# Fitting a nanobody to a helical surface on a Cupriavidus endopeptidase

This site on a Cupriavidus endopeptidase posed a problem of mixed chemistry. Its helices set leucines, valine and tyrosine right beside glutamines and charged residues. Burying the first group pays, while burying the second costs energy unless new hydrogen bonds replace the lost water. All structures and binding effects here were computed rather than measured, and they may be mistaken.

Target sequence, possibly a single domain: MNGYDPTDIRAQERARHEQARKGEHDQRVLLDDVSRLMSRKEGRRFVRHLLGAAGTYQSCFSTNALQMAHSEGKREIGQYLLVLIQQACPERYLEMLSEHMKDERSSDRPNAN

Starting nanobody (VHH): EVQLVESGGGLVRAGGSLRLSCAASLRSPSLIVQAMGWFRQDPGKEREFVAAINWGNGSTSYPDSVKGRFTISKDNARNAVYLQMNNLKPEDTAVYYCAVGLLNMPTGLFLLYWGQGTQVTVSS

Computed backbone of the complex, before any changes:
Amino acid sequence: MNGYDPTDIRAQERARHEQARKGEHDQRVLLDDVSRLMSRKEGRRFVRHLLGAAGTYQSCFSTNALQMAHSEGKREIGQYLLVLIQQACPERYLEMLSEHMKDERSSDRPNAN
Amino acid sequence: EVQLVESGGGLVRAGGSLRLSCAASLRSPSLIVQAMGWFRQDPGKEREFVAAINWGNGSTSYPDSVKGRFTISKDNARNAVYLQMNNLKPEDTAVYYCAVGLLNMPTGLFLLYWGQGTQVTVSS
């Protein structure tokens, strides 16, 4: 069972090649899904919500080390989402920012009460 | 680290045309253009998305308000983007801002920079 076998080396090479091909396919499908999601206003609104919830643009500083590690983990997921958007459809990110600016400006109106 | 220079604004009569240009000067080779676009804003009003173009595959996006009248194009060698504005209307009067989305290779972050703006005025 446990010995040198040239067939084992070639089987390892084939498995490595097949895994690389699957990884390339899975990434392409993911980027396509991101593009589809970002092509719709509802999708951009959802992605903007996720980026906010992850604290993507926020500082993670805290005097509590466990809370800081938790916040950094959430922020890293938001940054990964930004990378996916950059790879798939960076022009849609620019479009999404305009939609965010409208929402932010509406909430900036003075409270008369 | 990044300088955007807009040009091509001015005064034009309704129905006329203008072509805006914007060139990005990148001071670091680690900054990679991902997309460029145009926004516009009148004083006291909300900033409005006008057009964007994917720097790799050339895919474009426009809101309905300008679709069919405005065309964005690029020159990758010059890091420049252009906005051809046809059949201009008085409601197109605004300051037009160039924007660039960049990948910062060392950090992996997507960075957004704005130009200083160029005035477009459409008279009736």

Numbering runs sequentially along each chain, with no antibody scheme. Mutations always belong to the binder, and target residues are marked as such. Each variant was built on the running best and compared with it.

## 1. I53Y/L112F

I53 in CDR2 grazed target E91, while L112 in CDR3 rested against target L97. I53Y/L112F rendered the binder less potent in the prediction and was dropped. No reliable binding pose emerged. Either aromatic ring may have been too bulky for its position.

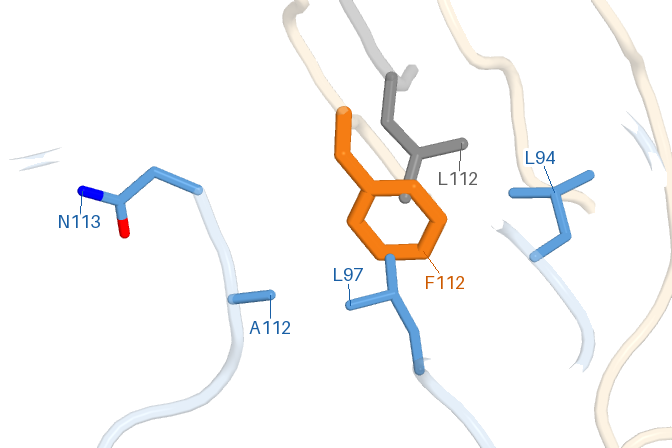
L112F near target L94 and L97, with the old side chain gray, the new one orange and target residues blue. These views use one predicted model apiece and draw its polar contacts as dashes; the text goes by what most predictions agree on, which may be fewer bonds.

## 2. S59T/L103I/F110E

S59 in CDR2 skimmed target E91. In CDR3, L103 brushed target Q86, and F110 lay against target Q86 and Y93. With S59T/L103I/F110E, the predicted grip loosened, so the starting design stayed. The pose was uncertain, but F110E was a plausible culprit, since it put a charge where a ring had met a tyrosine.

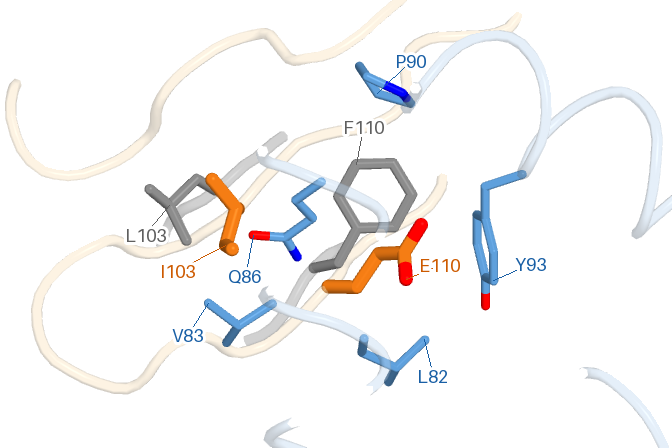
F110E and L103I overlaid on the earlier pose, near target L82, V83, Q86 and Y93.

## 3. Q34T/L103F/G108D

Q34 in CDR1 leaned on target P90. In CDR3, L103 only just reached target Q86, as G108 did target V83 and Q86. The computed verdict on Q34T/L103F/G108D was a probable improvement, making it the running best.

T34 kept target P90 and hydrogen-bonded to target Q86, F103 settled on target V83, and D108 grazed target Q79. The new bond and the ring's nonpolar contact may have outweighed losses elsewhere, where L112 left target L97 and framework W114 left target M101.

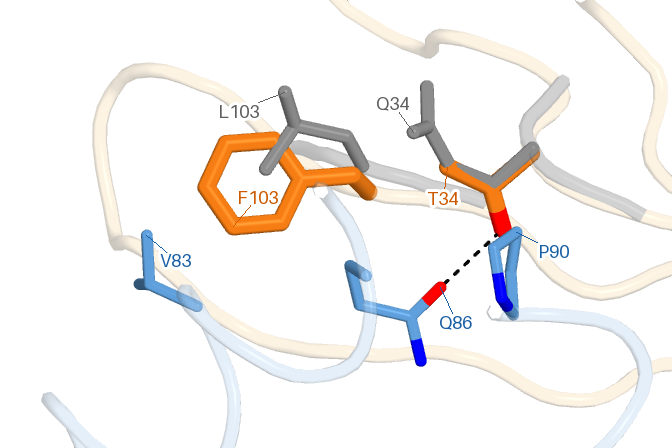
Q34T and L103F with target V83, Q86 and P90.

## 4. S59K/F110D

S59 still skimmed target E91, and F110 sat against target Q86. Through S59K/F110D, predicted affinity fell sharply, and the pair was discarded. The complex could not be placed with confidence. As in variant 2, an acid had replaced the ring, suggesting a cost for burying charge there, though position 59 also changed both times.

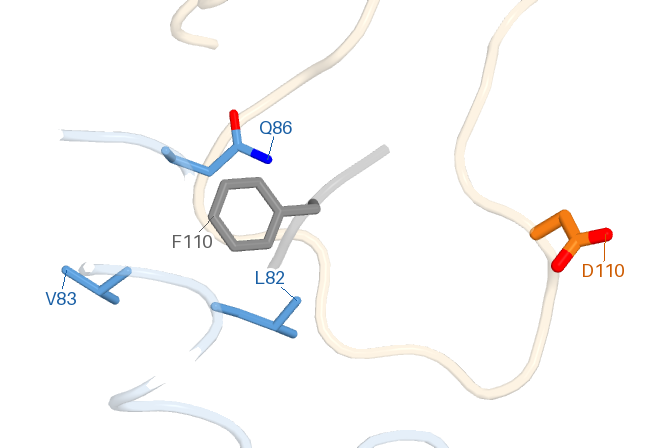
F110D overlaid on the earlier pose, near target L82, V83 and Q86.

## 5. S59I/D108P/F110I

S59 and D108 had only glancing contact with target E91 and Q79, respectively, while F110 met target Q86. S59I/D108P/F110I made the modelled binder stickier, and it became the running best.

I59 remained peripheral. P108 fitted against target Q79 and V83, and I110 reached target L82, Q86 and Y93. L112 also engaged target L94 and L97, and W114 regained target M101. Broader nonpolar contact probably helped, though no single mutation could be credited.

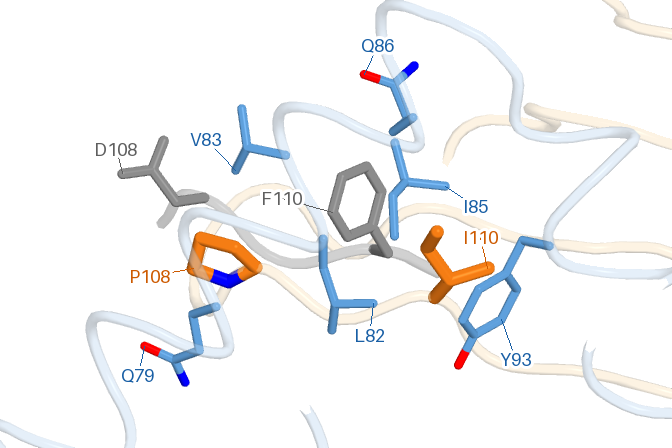
F110I and D108P among target Q79, L82, V83, Q86 and Y93.

## 6. P108D/L112V

P108 rested on target Q79 and V83, and L112 on target L94 and L97. P108D/L112V left predicted potency about the same and was not adopted. V112 kept both leucines, but D108 merely brushed target Q79. Elsewhere, S61, F103 and W114 lost side-chain packing with target R92, Q86 and M101, respectively. The contacts did not explain why this cost so little.

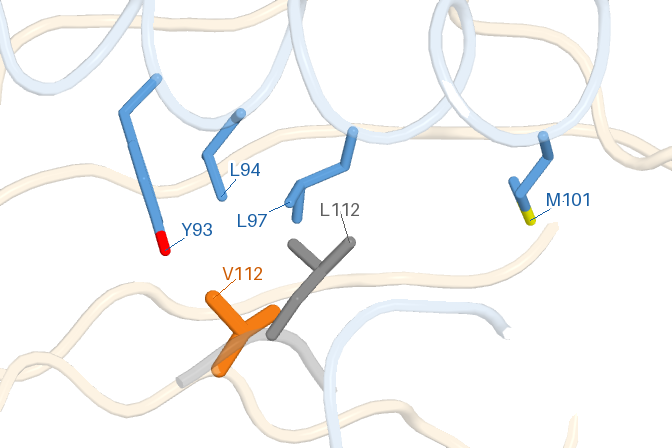
L112V beside target Y93, L94, L97 and M101.

## 7. A35Q/G37V/L109S

In CDR1, A35 nestled against target P90 and L94, and G37 grazed target L94. L109 in CDR3 lightly met target T56 and L82. A35Q/G37V/L109S loosened the predicted grip greatly and was rejected, with no dependable pose. Enlarging the small residues may have crowded target L94, while serine offered less nonpolar surface than leucine.

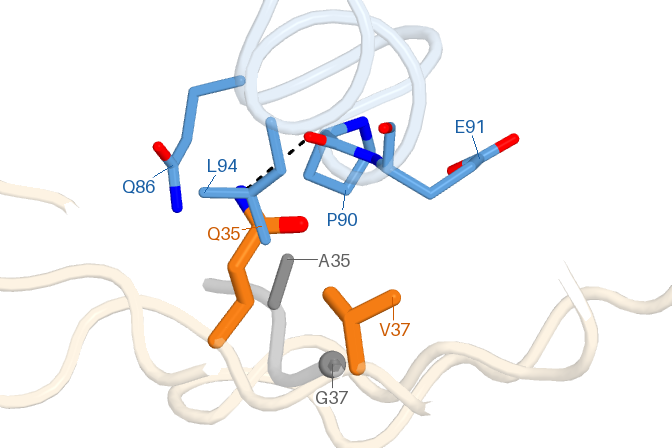
A35Q and G37V near target P90, E91 and L94.

## 8. G101L/I110F

G101 in CDR3 scarcely reached target L94, and I110 contacted target L82, Q86 and Y93. G101L/I110F was computed to be a probable improvement and became the running best.

L101 bridged target P90, Y93 and L94, apparently filling space that glycine had left empty. The restored F110 added target I85 to the isoleucine's partners, and F103 gained target L82. Framework F49 formed a backbone hydrogen bond with target S98, while T34 lost its bond to target Q86. Fuller nonpolar burial was the likely benefit.

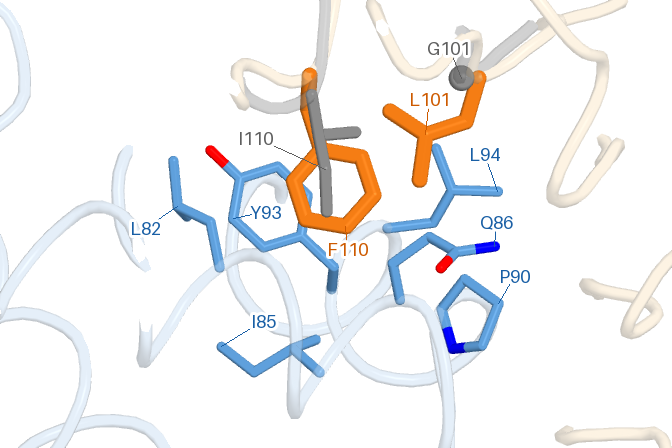
I110F and G101L against target L82, I85, Q86, P90, Y93 and L94.

## 9. N54K/S61T

In CDR2, N54 touched target P90 and hydrogen-bonded to target E91, while S61 bonded to target R92 and E95. Under N54K/S61T, predicted affinity held steady, and the running best stood.

K54 kept target P90 but bonded to the backbone of target Q87 and A88 instead. T61 preserved serine's bonds and added contact with target E91. This polar edge seemed to accept an exchange of partners.

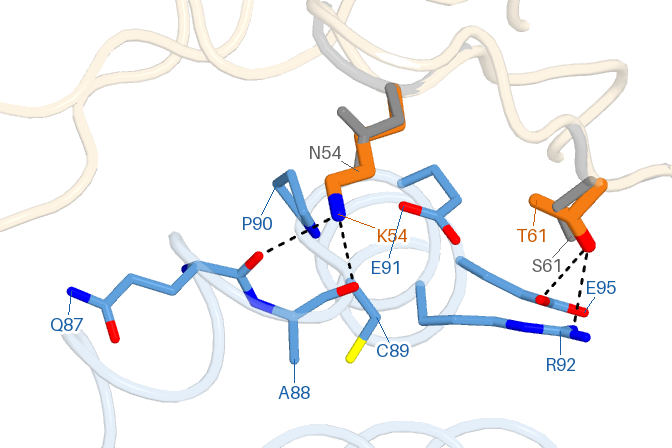
N54K and S61T with target Q87, A88, E91, R92 and E95.

## 10. M36V/A52L

M36 in CDR1 brushed target L94, and A52 in CDR2 sat against target E91 and L94. M36V/A52L made the binder no more or less sticky in the model and was left behind. V36 stayed marginal, and L52 extended to target E95. S61, however, lost its bonds to target R92 and E95, and F49 its bond to target S98. Added packing may have been offset by lost hydrogen bonds.

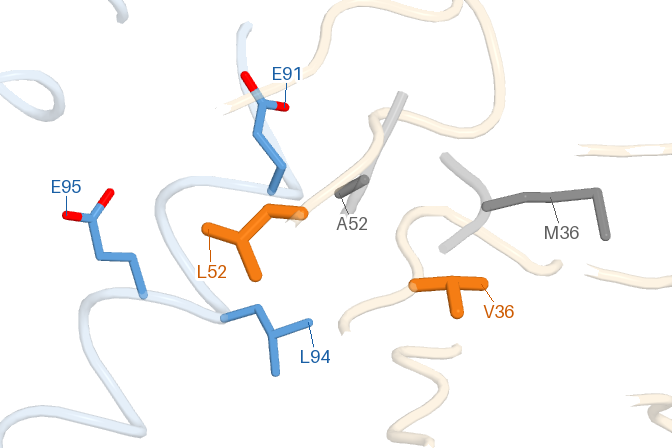
A52L and M36V near target E91, L94 and E95.

## 11. S61T/F110Y

S61 bonded to target R92 and E95, and F110 lay among target L82, I85, Q86 and Y93. S61T/F110Y rendered the binder less potent, as predicted, and was dropped.

T61 kept its bonds. Y110 hydrogen-bonded to the backbone of target L82 and Q86 but lost target I85. Since S61T had been tolerated in variant 9, suspicion fell on tyrosine, whose hydroxyl may not have repaid the cost of burial.

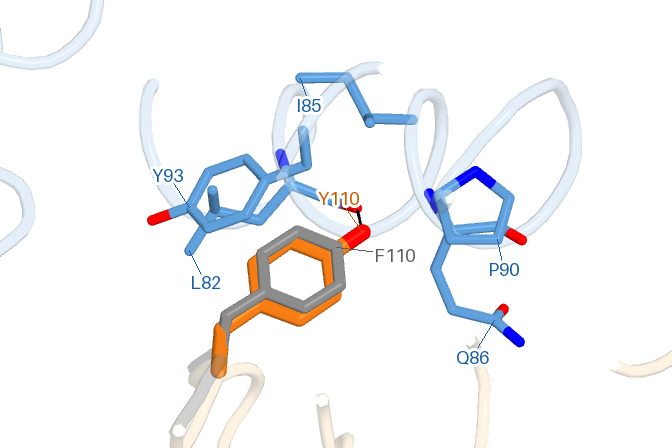
F110Y among target L82, I85, Q86 and Y93.

## 12. F103L/L109F

F103 covered target L82, V83 and Q86, while L109 leaned on target Y57 in a loop. After F103L/L109F, the computed grip slackened, and neither mutation was kept. Both new residues lacked lasting target contact. Each position remained hydrophobic, so shape and reach probably mattered as well as greasiness.

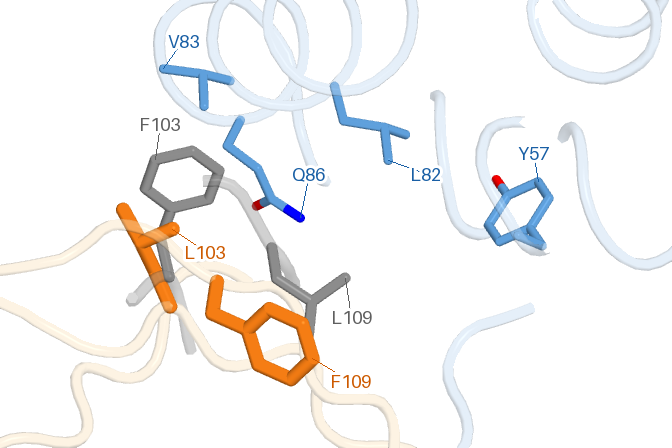
F103L and L109F near target Y57, L82, V83 and Q86.

## 13. A52K/F103V/T107Y

A52 met target E91 and L94, F103 covered target L82, V83 and Q86, and T107 in CDR3 grazed target Q79. The prediction for A52K/F103V/T107Y was a probable severe impairment, so it was discarded. No trustworthy pose formed. Despite nearby glutamates, lysine may have been awkward beside target L94, and valine probably lacked the ring's reach.

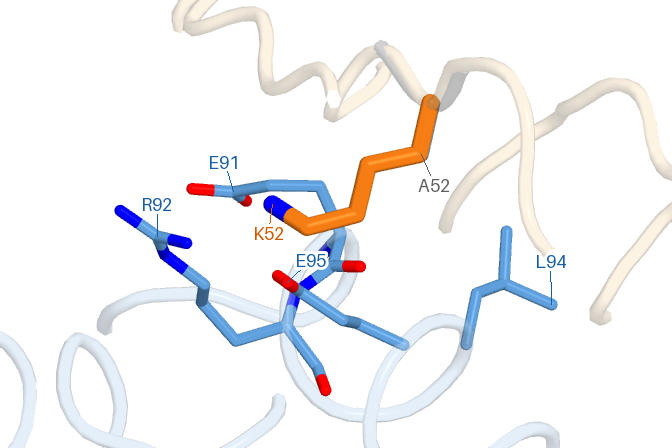
A52K overlaid on the earlier pose, near target E91, R92, L94 and E95.

## 14. P108D/L112V

The pair from variant 6 returned, now alongside L101 and F110. P108 rested on target Q79 and V83, while L112 only skimmed target L94 and L97. Through P108D/L112V, predicted affinity rose, giving a new running best.

D108 retained both of proline's partners, and V112 settled on target L97. Backbone hydrogen bonds appeared between T107 and target Q79, and between F110 and target Y57. Removing proline's constraint may have let the loop seat better, but the earlier neutral result suggested that any benefit depended on the surrounding residues.

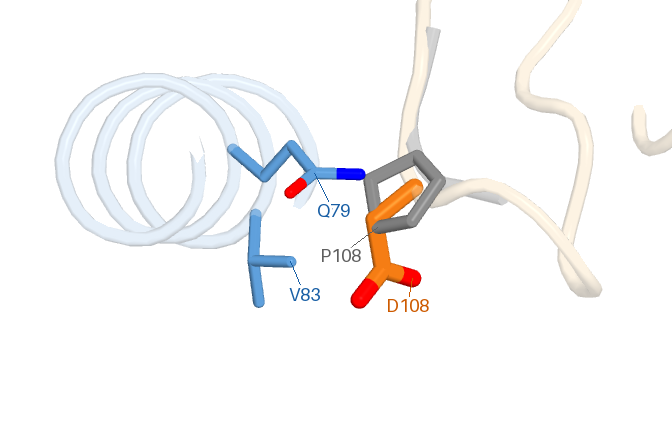
P108D beside target Q79 and V83.

## 15. I53P/F103R

I53 grazed target E91, and F103 spanned target L82, V83 and Q86. I53P/F103R made the modelled binder far less sticky and was rejected.

P53 stayed marginal, while R103 merely brushed target Q86. The pose shifted, with T34 and N54 leaving target P90 and A52 leaving target L94. Arginine probably suited the nonpolar patch poorly, and proline may have distorted the CDR2 strand.

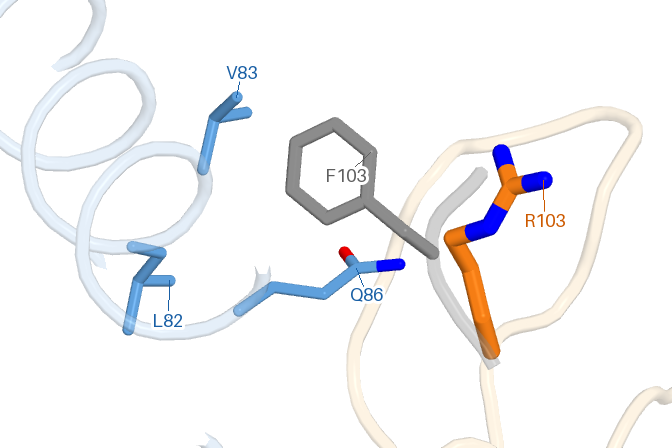
F103R near target L82, V83 and Q86.

## 16. L109E/F110V

L109 lay against target T56 and Y57. F110 contacted target L82, I85, Q86 and Y93, with a backbone bond to target Y57. L109E/F110V lowered predicted potency and was not kept.

E109 found no steady partner, and V110 retained only target L82 and Q86. F103 also lost target L82, and T107 its bond to target Q79. Adding charge and removing bulk apparently unseated this stretch of CDR3.

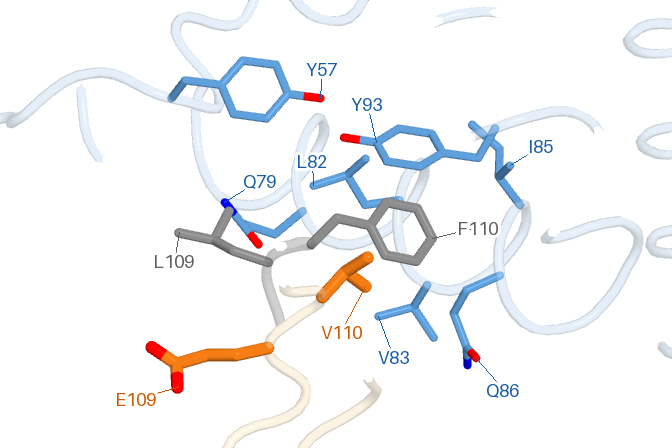
F110V and L109E near target Y57, L82, I85, Q86 and Y93.

## 17. I53W/L101V/D108I

I53 skimmed target E91, L101 bridged target P90, Y93 and L94, and D108 met target Q79 and V83. With I53W/L101V/D108I, the predicted grip weakened greatly, and the running best stayed.

W53 gained nothing, V101 kept only target L94, and I108 only target Q79. F110 also lost its bond to target Y57. Valine seemed too short to fill leucine's space, though the other mutations could have shared the blame.

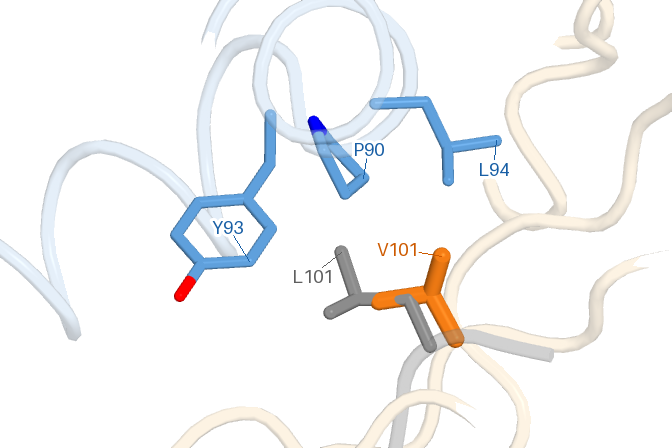
L101V near target P90, Y93 and L94.

## 18. D108Q/L109E/F110V

D108 touched target Q79 and V83, L109 target T56 and Y57, and F110 the cluster of target L82, I85, Q86 and Y93. D108Q/L109E/F110V came out as a probable impairment in the calculation and was dropped. The losses of variant 16 recurred, Q108 only grazed target V83, and the pose shifted. Glutamine evidently could not make up for the missing nonpolar contacts.

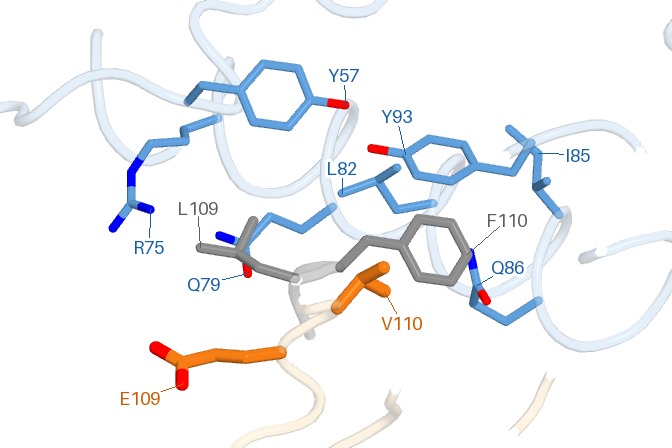
F110V and L109E with target Y57, Q79, L82, I85 and Y93.

## 19. A99F/L101F/T107Y

A99 in CDR3 brushed target L94, L101 fitted against target P90, Y93 and L94, and T107 made a backbone bond with target Q79. Through A99F/L101F/T107Y, predicted affinity fell steeply, and the variant was discarded. The pose was unresolved. Rings at both 99 and 101 may have overfilled the space around target L94, although T107Y had also been part of the large loss in variant 13.

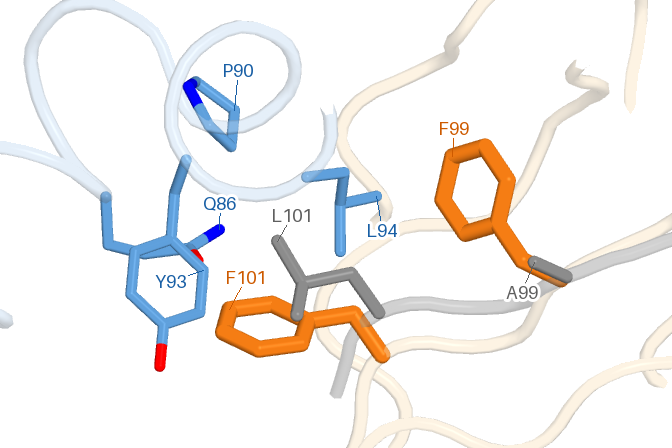
L101F and A99F near target Q86, P90, Y93 and L94.

## What the predictions favor

The best design overall was variant 14, carrying Q34T/S59I/G101L/L103F/G108D/L112V. It was predicted to bind far better than the start, with a confidently modelled interface.

Final sequence: EVQLVESGGGLVRAGGSLRLSCAASLRSPSLIVTAMGWFRQDPGKEREFVAAINWGNGITSYPDSVKGRFTISKDNARNAVYLQMNNLKPEDTAVYYCAVLLFNMPTDLFLVYWGQGTQVTVSS

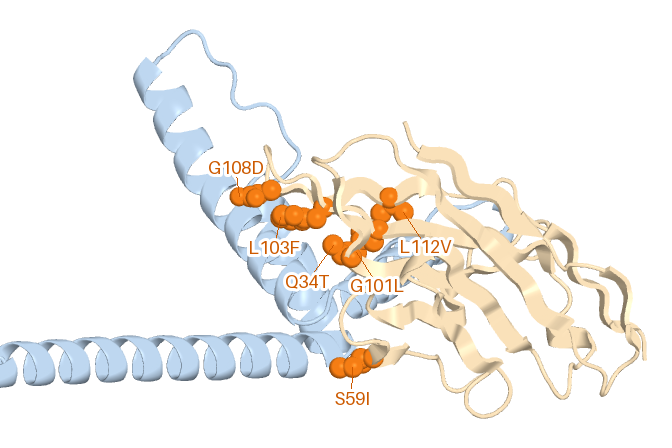
The final complex, with the target pale blue, the binder pale orange and side chains that differ from the start as orange spheres.

The predictions favored well-fitted nonpolar side chains in CDR3: leucine at 101 against target P90, Y93 and L94, phenylalanine at 103 over target L82 and V83, and leucine at 109 beside target Y57. Position 110 accepted isoleucine, but phenylalanine reached target I85 and was retained. D108 and V112 helped as a pair, and only in the later background.

Framework F39 and F49 covered target L94, and W114 met target M101. At the polar edge, N54 and S61 supplied hydrogen bonds to target E91, R92 and E95, with lysine and threonine tolerated together in their place.

Because mutations came in groups, the cautions are inferences. The predictions argued against charge at 103, 109 or 110, a hydroxyl on the ring at 110, and smaller side chains at 103. They also disfavored valine or phenylalanine in place of L101, and extra bulk at 35, 37 or 99, close to target L94.